# Side-chain variants of a nanobody designed against the CheA HPt domain

## The sequences and the site

Target, the HPt domain of chemotaxis protein CheA from Rhizobium meliloti: MDMNEIKEIFFQECEEQLAELESGLLKLNDGDRDPETVNAVFRAVHSIKGGAGAFGLDDLVSFAHVFETTLDCVRSNRLEPNQDVLKVMLRSADVLADLTNAA

Starting binder, a nanobody of 116 residues: QLQLVESGGGLVQAGGSMRLSCAASGTYTIRSMGWHRQAPGKQRELVAKIFRDPTYYDDSVKGRFTISRDNTKNTVYLQMNSLKVEDTAVYYCAARVILRRGLPYWGQGTQVTVSS

Here is the predicted structure of the unmutated complex.
Amino acid sequence: MDMNEIKEIFFQECEEQLAELESGLLKLNDGDRDPETVNAVFRAVHSIKGGAGAFGLDDLVSFAHVFETTLDCVRSNRLEPNQDVLKVMLRSADVLADLTNAA
Amino acid sequence: QLQLVESGGGLVQAGGSMRLSCAASGTYTIRSMGWHRQAPGKQRELVAKIFRDPTYYDDSVKGRFTISRDNTKNTVYLQMNSLKVEDTAVYYCAARVILRRGLPYWGQGTQVTVSS
Repeated sequence: MDMNEIKEIFFQECEEQLAELESGLLKLNDGDRDPETVNAVFRAVHSIKGGAGAFGLDDLVSFAHVFETTLDCVRSNRLEPNQDVLKVMLRSADVLADLTNAA
Repeated sequence: QLQLVESGGGLVQAGGSMRLSCAASGTYTIRSMGWHRQAPGKQRELVAKIFRDPTYYDDSVKGRFTISRDNTKNTVYLQMNSLKVEDTAVYYCAARVILRRGLPYWGQGTQVTVSS
């Protein structure tokens, strides 16, 4: 398997992680307060960051890191996922998707 | 390839109702669909989004707007009730597909004008 094939597998995995991210954020908006929902959202961003690091996608890593840090605040109850926070998170998820498309 | 076609816009009196439709056609499986709007001189903003069942609404439209999805027709609807002059904008349908790195697709937009 050559480097281009390995990189495309990473982007296919990003598709799955971006779907999990969006689904989880919408569940939080719908009132879901199961800690596993926030954890799943965190894991999706963490996986994208990890893979992006392996391919030297620095802009993607930097953005994913900030997003991940914010999500850690949510899952540790330092930040309530109210309407304002969720709006920013949904916009951030779109930015993350756009960064993976541009890479 | 995915195409999004909006319909249902137009002129309506304040306090009135309007229903927007967005039909998606193409070979891709749609992950999520939503509506954005852009008033003159303002940035495009998210109004409502739907994945499968979970939804999002901007605070400015909560309780007045309802998003729904007919998966058998790949169509999303926006029911807009108790319309206000500030709801005046071009409304854009948006979708993200499961594959293609989450590439967004946009409709051409439909004008909604609310008169007092």

The site lay on the target's helices, where the acidic Glu15, Glu22, Asp94 and Asp98 accompanied the nonpolar Leu18, Ala19, Leu26 and Leu90. The binder met it with its three complementarity-determining loops, CDR1 to CDR3, and a little of its framework. Residues were numbered sequentially along each chain rather than by an antibody scheme, and below they belong to the binder unless assigned to the target.

All structures, and all judgments of whether a mutation raised, lowered or preserved binding, were computed rather than measured. Each mutant was ranked against its parent, the best design at that point.

## CDR2 against the target helices

The predicted consequence of histidine in place of Phe51 was weakened binding. The phenyl ring had rested against target Glu22, Ser23 and Leu26, and a smaller, more polar ring may have covered that surface less well. The mutant could not be placed reliably on the target, so its contacts were unknown, and it was set aside.

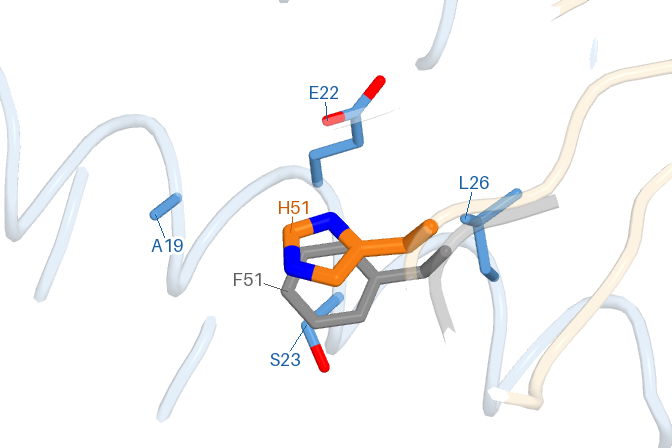
Histidine (orange) in place of Phe51 (gray), with target Ala19, Glu22, Ser23 and Leu26 in blue. Only one of the repeated predictions is pictured each time, with dashes for its possible hydrogen bonds; some don't hold up in repeat predictions, and the text doesn't count them.

With threonine in place of Asp58, the computed affinity sank below that of the parent. The aspartate had formed a salt bridge with target Lys87, which neutral threonine cannot do. Loss of that pairing was a plausible cause, although no dependable model of the mutant complex emerged. Asp58 was kept.

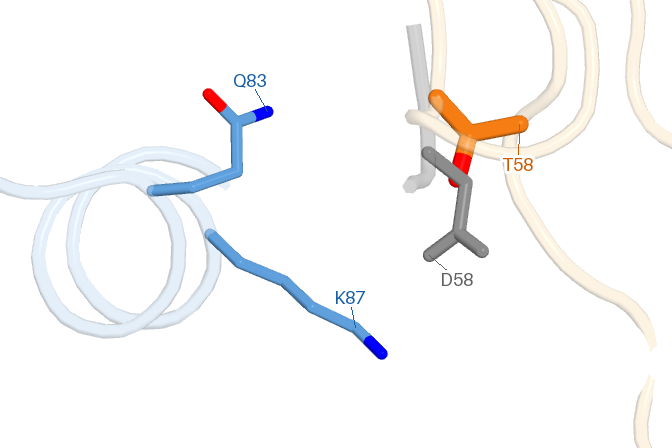
Threonine in place of Asp58, with target Gln83 and Lys87.

## CDR3 and the acidic surface

A mutant with glycine in place of Ile98 and tyrosine in place of Gly102 was predicted to be by far the stronger binder, and it became the parent. Position 98 only grazed target Glu15, before and after. Tyr102, where glycine had made little contact, lay against target Glu15, Leu18 and Ala19, hydrogen-bonded to target Glu22, and made a backbone hydrogen bond to target Asn101. Meanwhile, Arg31 moved its salt bridge from target Glu22 to Glu15, and Arg101 gave up contacts with target Glu15 and Asn101. A ring tipped with a hydroxyl seemed well suited to nonpolar surface beside a carboxylate, but this comparison did not separate the two mutations.

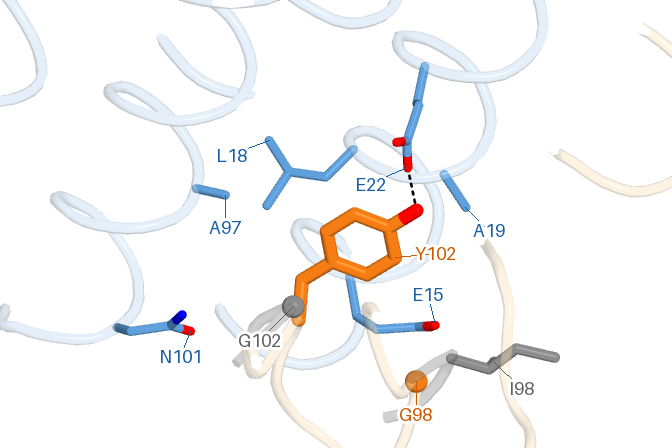
Tyrosine in place of Gly102 and glycine in place of Ile98, with target Glu15, Leu18, Ala19, Glu22, Ala97 and Asn101.

In comparison with this parent, the binder carrying lysine in place of Arg96 showed a large loss of predicted affinity. Arg96 had formed salt bridges with target Asp94 and Asp98 and a hydrogen bond to the backbone of the former. Lysine keeps the charge, but its shorter side chain probably could not span these partners as the broad guanidinium group had. The mutant's placement was too uncertain to confirm this, and arginine remained.

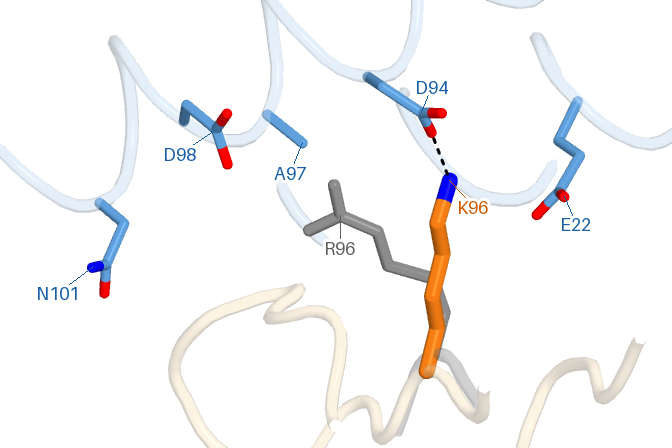
Lysine in place of Arg96, with target Glu22, Asp94, Ala97, Asp98 and Asn101.

## The loops around target Glu22 and Leu26

Tryptophan in place of Pro54, together with asparagine in place of Tyr102, was expected to leave the binder far less able to bind. In CDR2, Trp54 kept the proline's contacts with target Leu26 and Lys27 and reached target Asp30. Arg52 gained a salt bridge to target Glu20, but Thr55 lost its backbone hydrogen bonds to target Asn29 and Asp30. Of the tyrosine's partners, Asn102 retained only target Leu18, and Arg31 switched back from target Glu15 to Glu22. The reduced contact at position 102 suggested a cause, though either mutation could have contributed. Neither was carried forward.

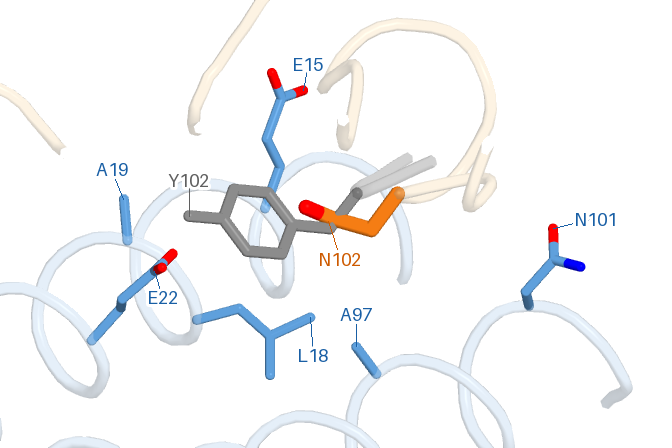
Asparagine in place of Tyr102, with target Glu15, Leu18, Ala19, Glu22, Ala97 and Asn101.

Introducing asparagine in place of Ser32 sharply lowered the modelled affinity. Either side chain at this CDR1 position hydrogen-bonded to target Glu22, so the differences lay elsewhere. Lys49 lost its salt bridge to target Asp94, and Thr55 its backbone hydrogen bonds to target Asn29 and Asp30, while Tyr56 and Arg101 picked up contacts. The larger amide may have kept its bond only by shifting the binder on the helices. Serine was retained.

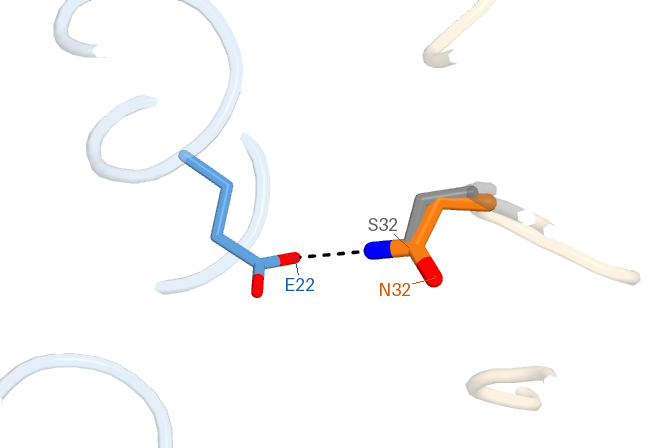
Asparagine in place of Ser32, with target Glu22.

The computed consequence of threonine in place of Lys49, with serine in place of Tyr102, was greatly weakened binding. Lys49, in CDR2, had paired with the carboxylates of target Glu22 and Asp94, while Tyr102 had covered the patch around target Leu18. Short, neutral replacements presumably supplied neither the charge nor the bulk. No trustworthy binding geometry was obtained, the loss could not be divided between the mutations, and the parent stood.

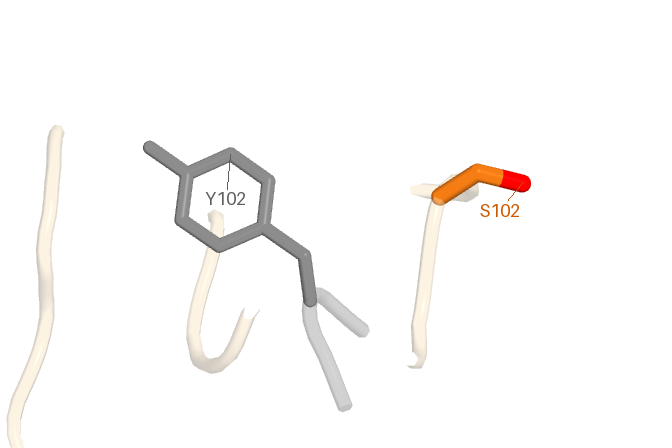
Serine in place of Tyr102, with the parent superimposed on the mutant's pose and no target residue near enough to be drawn.

## The margins of CDR3 and CDR2

With tyrosine in place of Leu99, the predicted affinity rose slightly above that of the parent. Both residues merely brushed target Glu15 from CDR3, so the contacts did not explain the small gain. The mutation was carried forward.

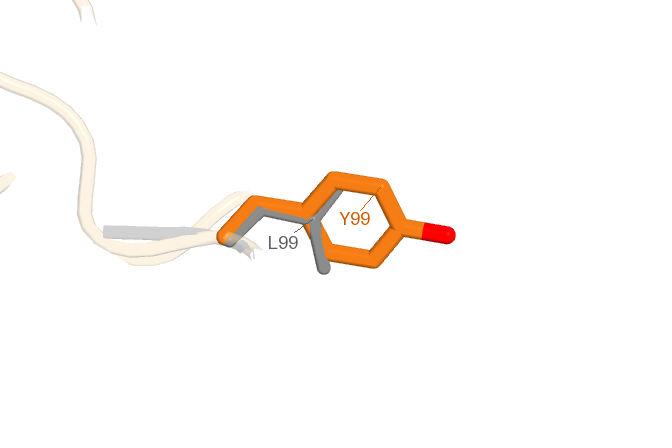
Tyrosine in place of Leu99, with no target residue near enough to be drawn.

The mutant with phenylalanine in place of Tyr56 was modelled as neither stronger nor weaker than this new parent. The CDR2 ring still lay against target Lys87 and Leu90 and now also met target Asn29 and Gln83, suggesting that the hydroxyl was dispensable. Among other small changes, Lys49 lost its salt bridge to target Asp94, so the same loss was unlikely to explain the Asn32 result by itself. Tyr56 stayed.

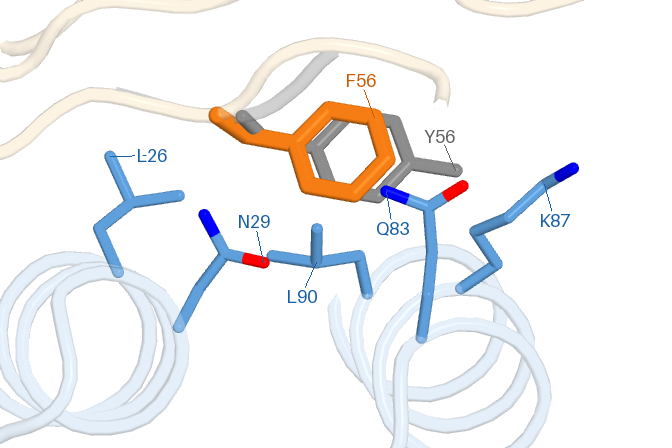
Phenylalanine in place of Tyr56, with target Leu26, Asn29, Gln83, Lys87 and Leu90.

Relative to the parent, the binder carrying tyrosine in place of Pro54 showed a gain in computed affinity and was adopted. Tyr54 preserved the packing against target Leu26 and Lys27 and extended it to target Asp30. Nearby, Arg52 gained a salt bridge to target Glu20, along with packing and a hydrogen bond at target Ser23. Because that salt bridge had also appeared with Trp54, removing the proline's backbone constraint may have let the loop settle against the helix.

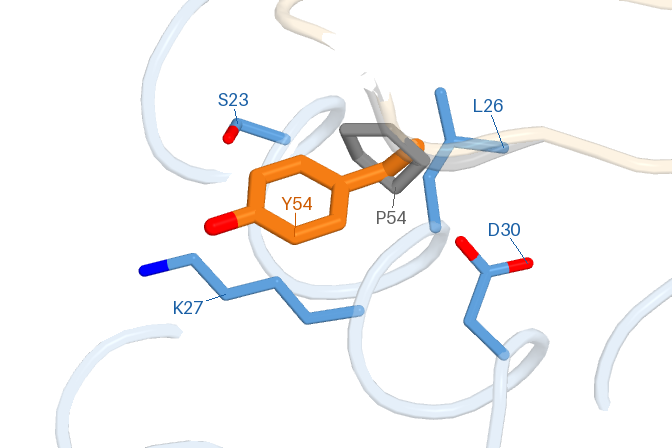
Tyrosine in place of Pro54, with target Ser23, Leu26, Lys27 and Asp30.

## Where CDR1 and CDR3 meet the target

Asparagine in place of Tyr102, this time alone, was predicted to leave the binder far less able to bind. Asn102 touched only target Ala97, giving up the packing against target Glu15, Leu18 and Ala19 and the hydrogen bonds to target Glu22 and Asn101. Arg31 also lost its salt bridge to target Glu15, and Ser32 its hydrogen bond to target Glu22. This mutant isolated the importance of the tyrosine, which appeared to support CDR1 as well as making contacts of its own. Tyr102 was kept.

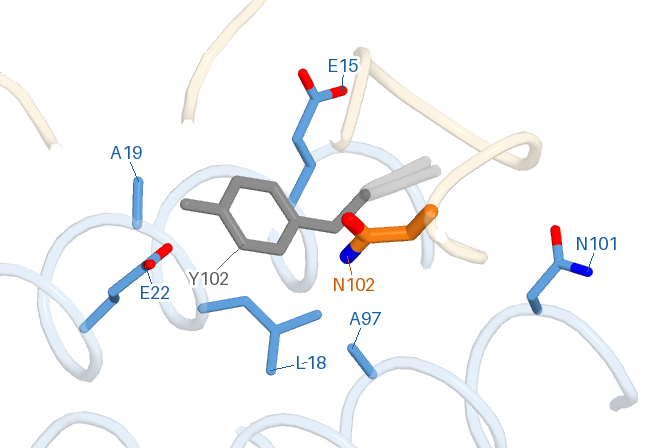
Asparagine in place of Tyr102, with target Glu15, Leu18, Ala19, Glu22, Ala97 and Asn101.

Introducing glycine in place of Arg31 and phenylalanine in place of Tyr102 lowered the expected affinity. Arg31 had paired with target Glu15 and leaned on target Ala19, whereas glycine made no lasting contact. Phe102 kept its packing against target Leu18 and its backbone hydrogen bond to target Asn101, but lost the remaining packing and had no hydroxyl for target Glu22. New backbone hydrogen bonds from Tyr99, Arg100 and Arg101 apparently did not compensate. The share of each mutation was unresolved, and both were dropped.

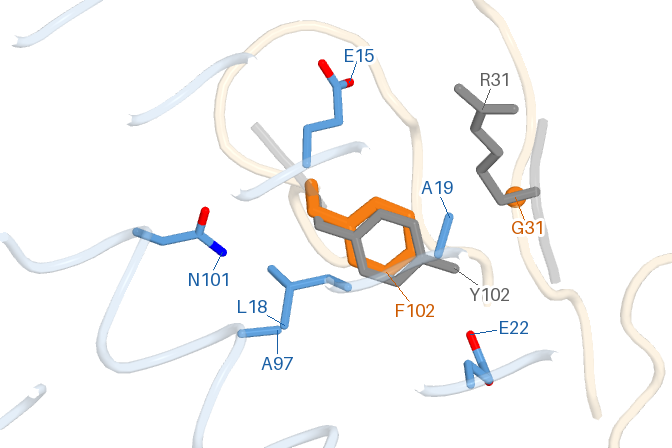
Phenylalanine in place of Tyr102 and glycine in place of Arg31, with target Glu15, Leu18, Ala19, Glu22, Ala97 and Asn101.

## Along the CDR2 loop

With glutamate in place of Tyr54, the predicted affinity stayed about level with that of the parent, which was retained. Glu54 still rested on target Leu26 and Lys27, although it brought a like charge near target Asp30. Thr55 and Tyr56 lost some contact, while Arg100 gained a backbone hydrogen bond with target Gln12. An aromatic ring thus seemed unnecessary here, consistent with the idea that the earlier gain came from replacing proline.

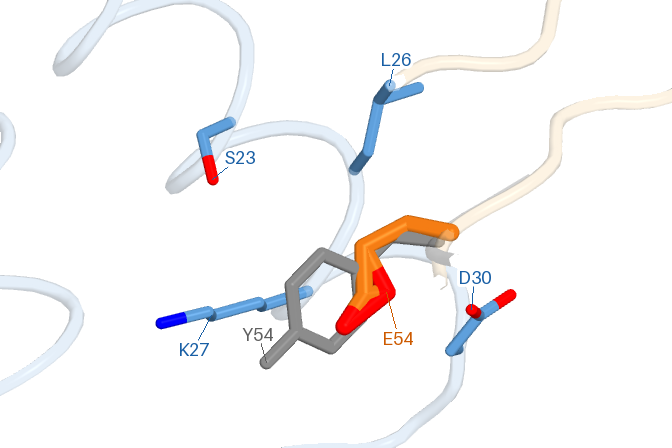
Glutamate in place of Tyr54, with target Ser23, Leu26, Lys27 and Asp30.

A mutant with tyrosine in place of Arg52 and glutamine in place of Tyr56 was computed to be much the weaker binder, and was not kept. Arg52 had engaged target Glu20 and Ser23, and Tyr56 had lain across target Asn29, Lys87 and Leu90. Removing a complementary charge, a broad packing surface or both could have been responsible, but the modelled complex was too uncertain to show what replaced them.

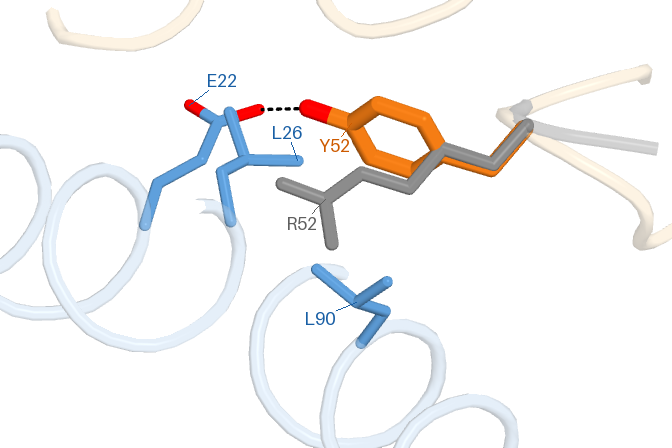
Tyrosine in place of Arg52, with the parent superimposed on the mutant's pose and target Glu22, Leu26 and Leu90 drawn.

Compared with the parent that now contained Tyr54, the binder carrying phenylalanine in place of Tyr56 showed essentially no change in predicted affinity. The ring exchanged target Asn29 for Gln83 while remaining against target Lys87 and Leu90, and added contacts from Arg31, Arg100 and Arg101 brought no evident advantage. The ring again seemed to matter more than its hydroxyl, and the parent was unchanged.

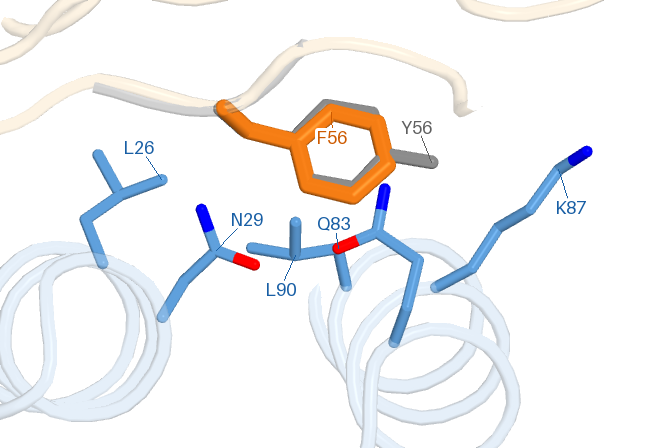
Phenylalanine in place of Tyr56, with target Leu26, Asn29, Gln83, Lys87 and Leu90.

## The interface as a whole

The best design carried Tyr54, Gly98, Tyr99 and Tyr102. It ranked far above the starting binder in predicted binding, and its interface was modelled with confidence.

Final sequence: QLQLVESGGGLVQAGGSMRLSCAASGTYTIRSMGWHRQAPGKQRELVAKIFRDYTYYDDSVKGRFTISRDNTKNTVYLQMNSLKVEDTAVYYCAARVGYRRYLPYWGQGTQVTVSS

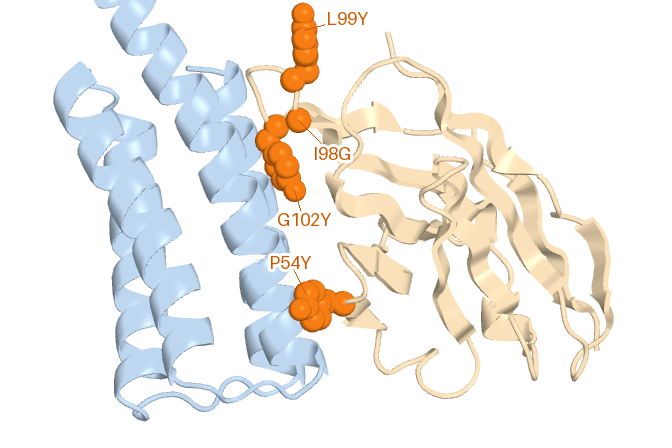
The final complex, with the target in pale blue, the binder in pale orange and the side chains that differ from the start as orange spheres.

The predictions favored a binder that answered the target's carboxylates with basic or hydroxyl groups and covered the adjoining helix surface with rings. Single mutations gave the clearest support to tyrosine at 102, spanning target Leu18, Ala19 and Glu22; arginine at 96, facing target Asp94 and Asp98; and a small serine at 32, beside target Glu22. They also supported phenylalanine at 51 and aspartate at 58, the latter opposite target Lys87. Arg31, Lys49 and Arg52 supplied further complementary charge, but were replaced only in double mutants.

Elsewhere the predictions allowed more latitude: tyrosine or phenylalanine at 56, tyrosine or glutamate rather than proline at 54, and only a slight preference for tyrosine over leucine at 99. Glycine at 98 was never assessed alone. They disfavored short polar side chains at 102, histidine at 51, neutral threonine at 58, and even the seemingly conservative choices of lysine at 96 and asparagine at 32.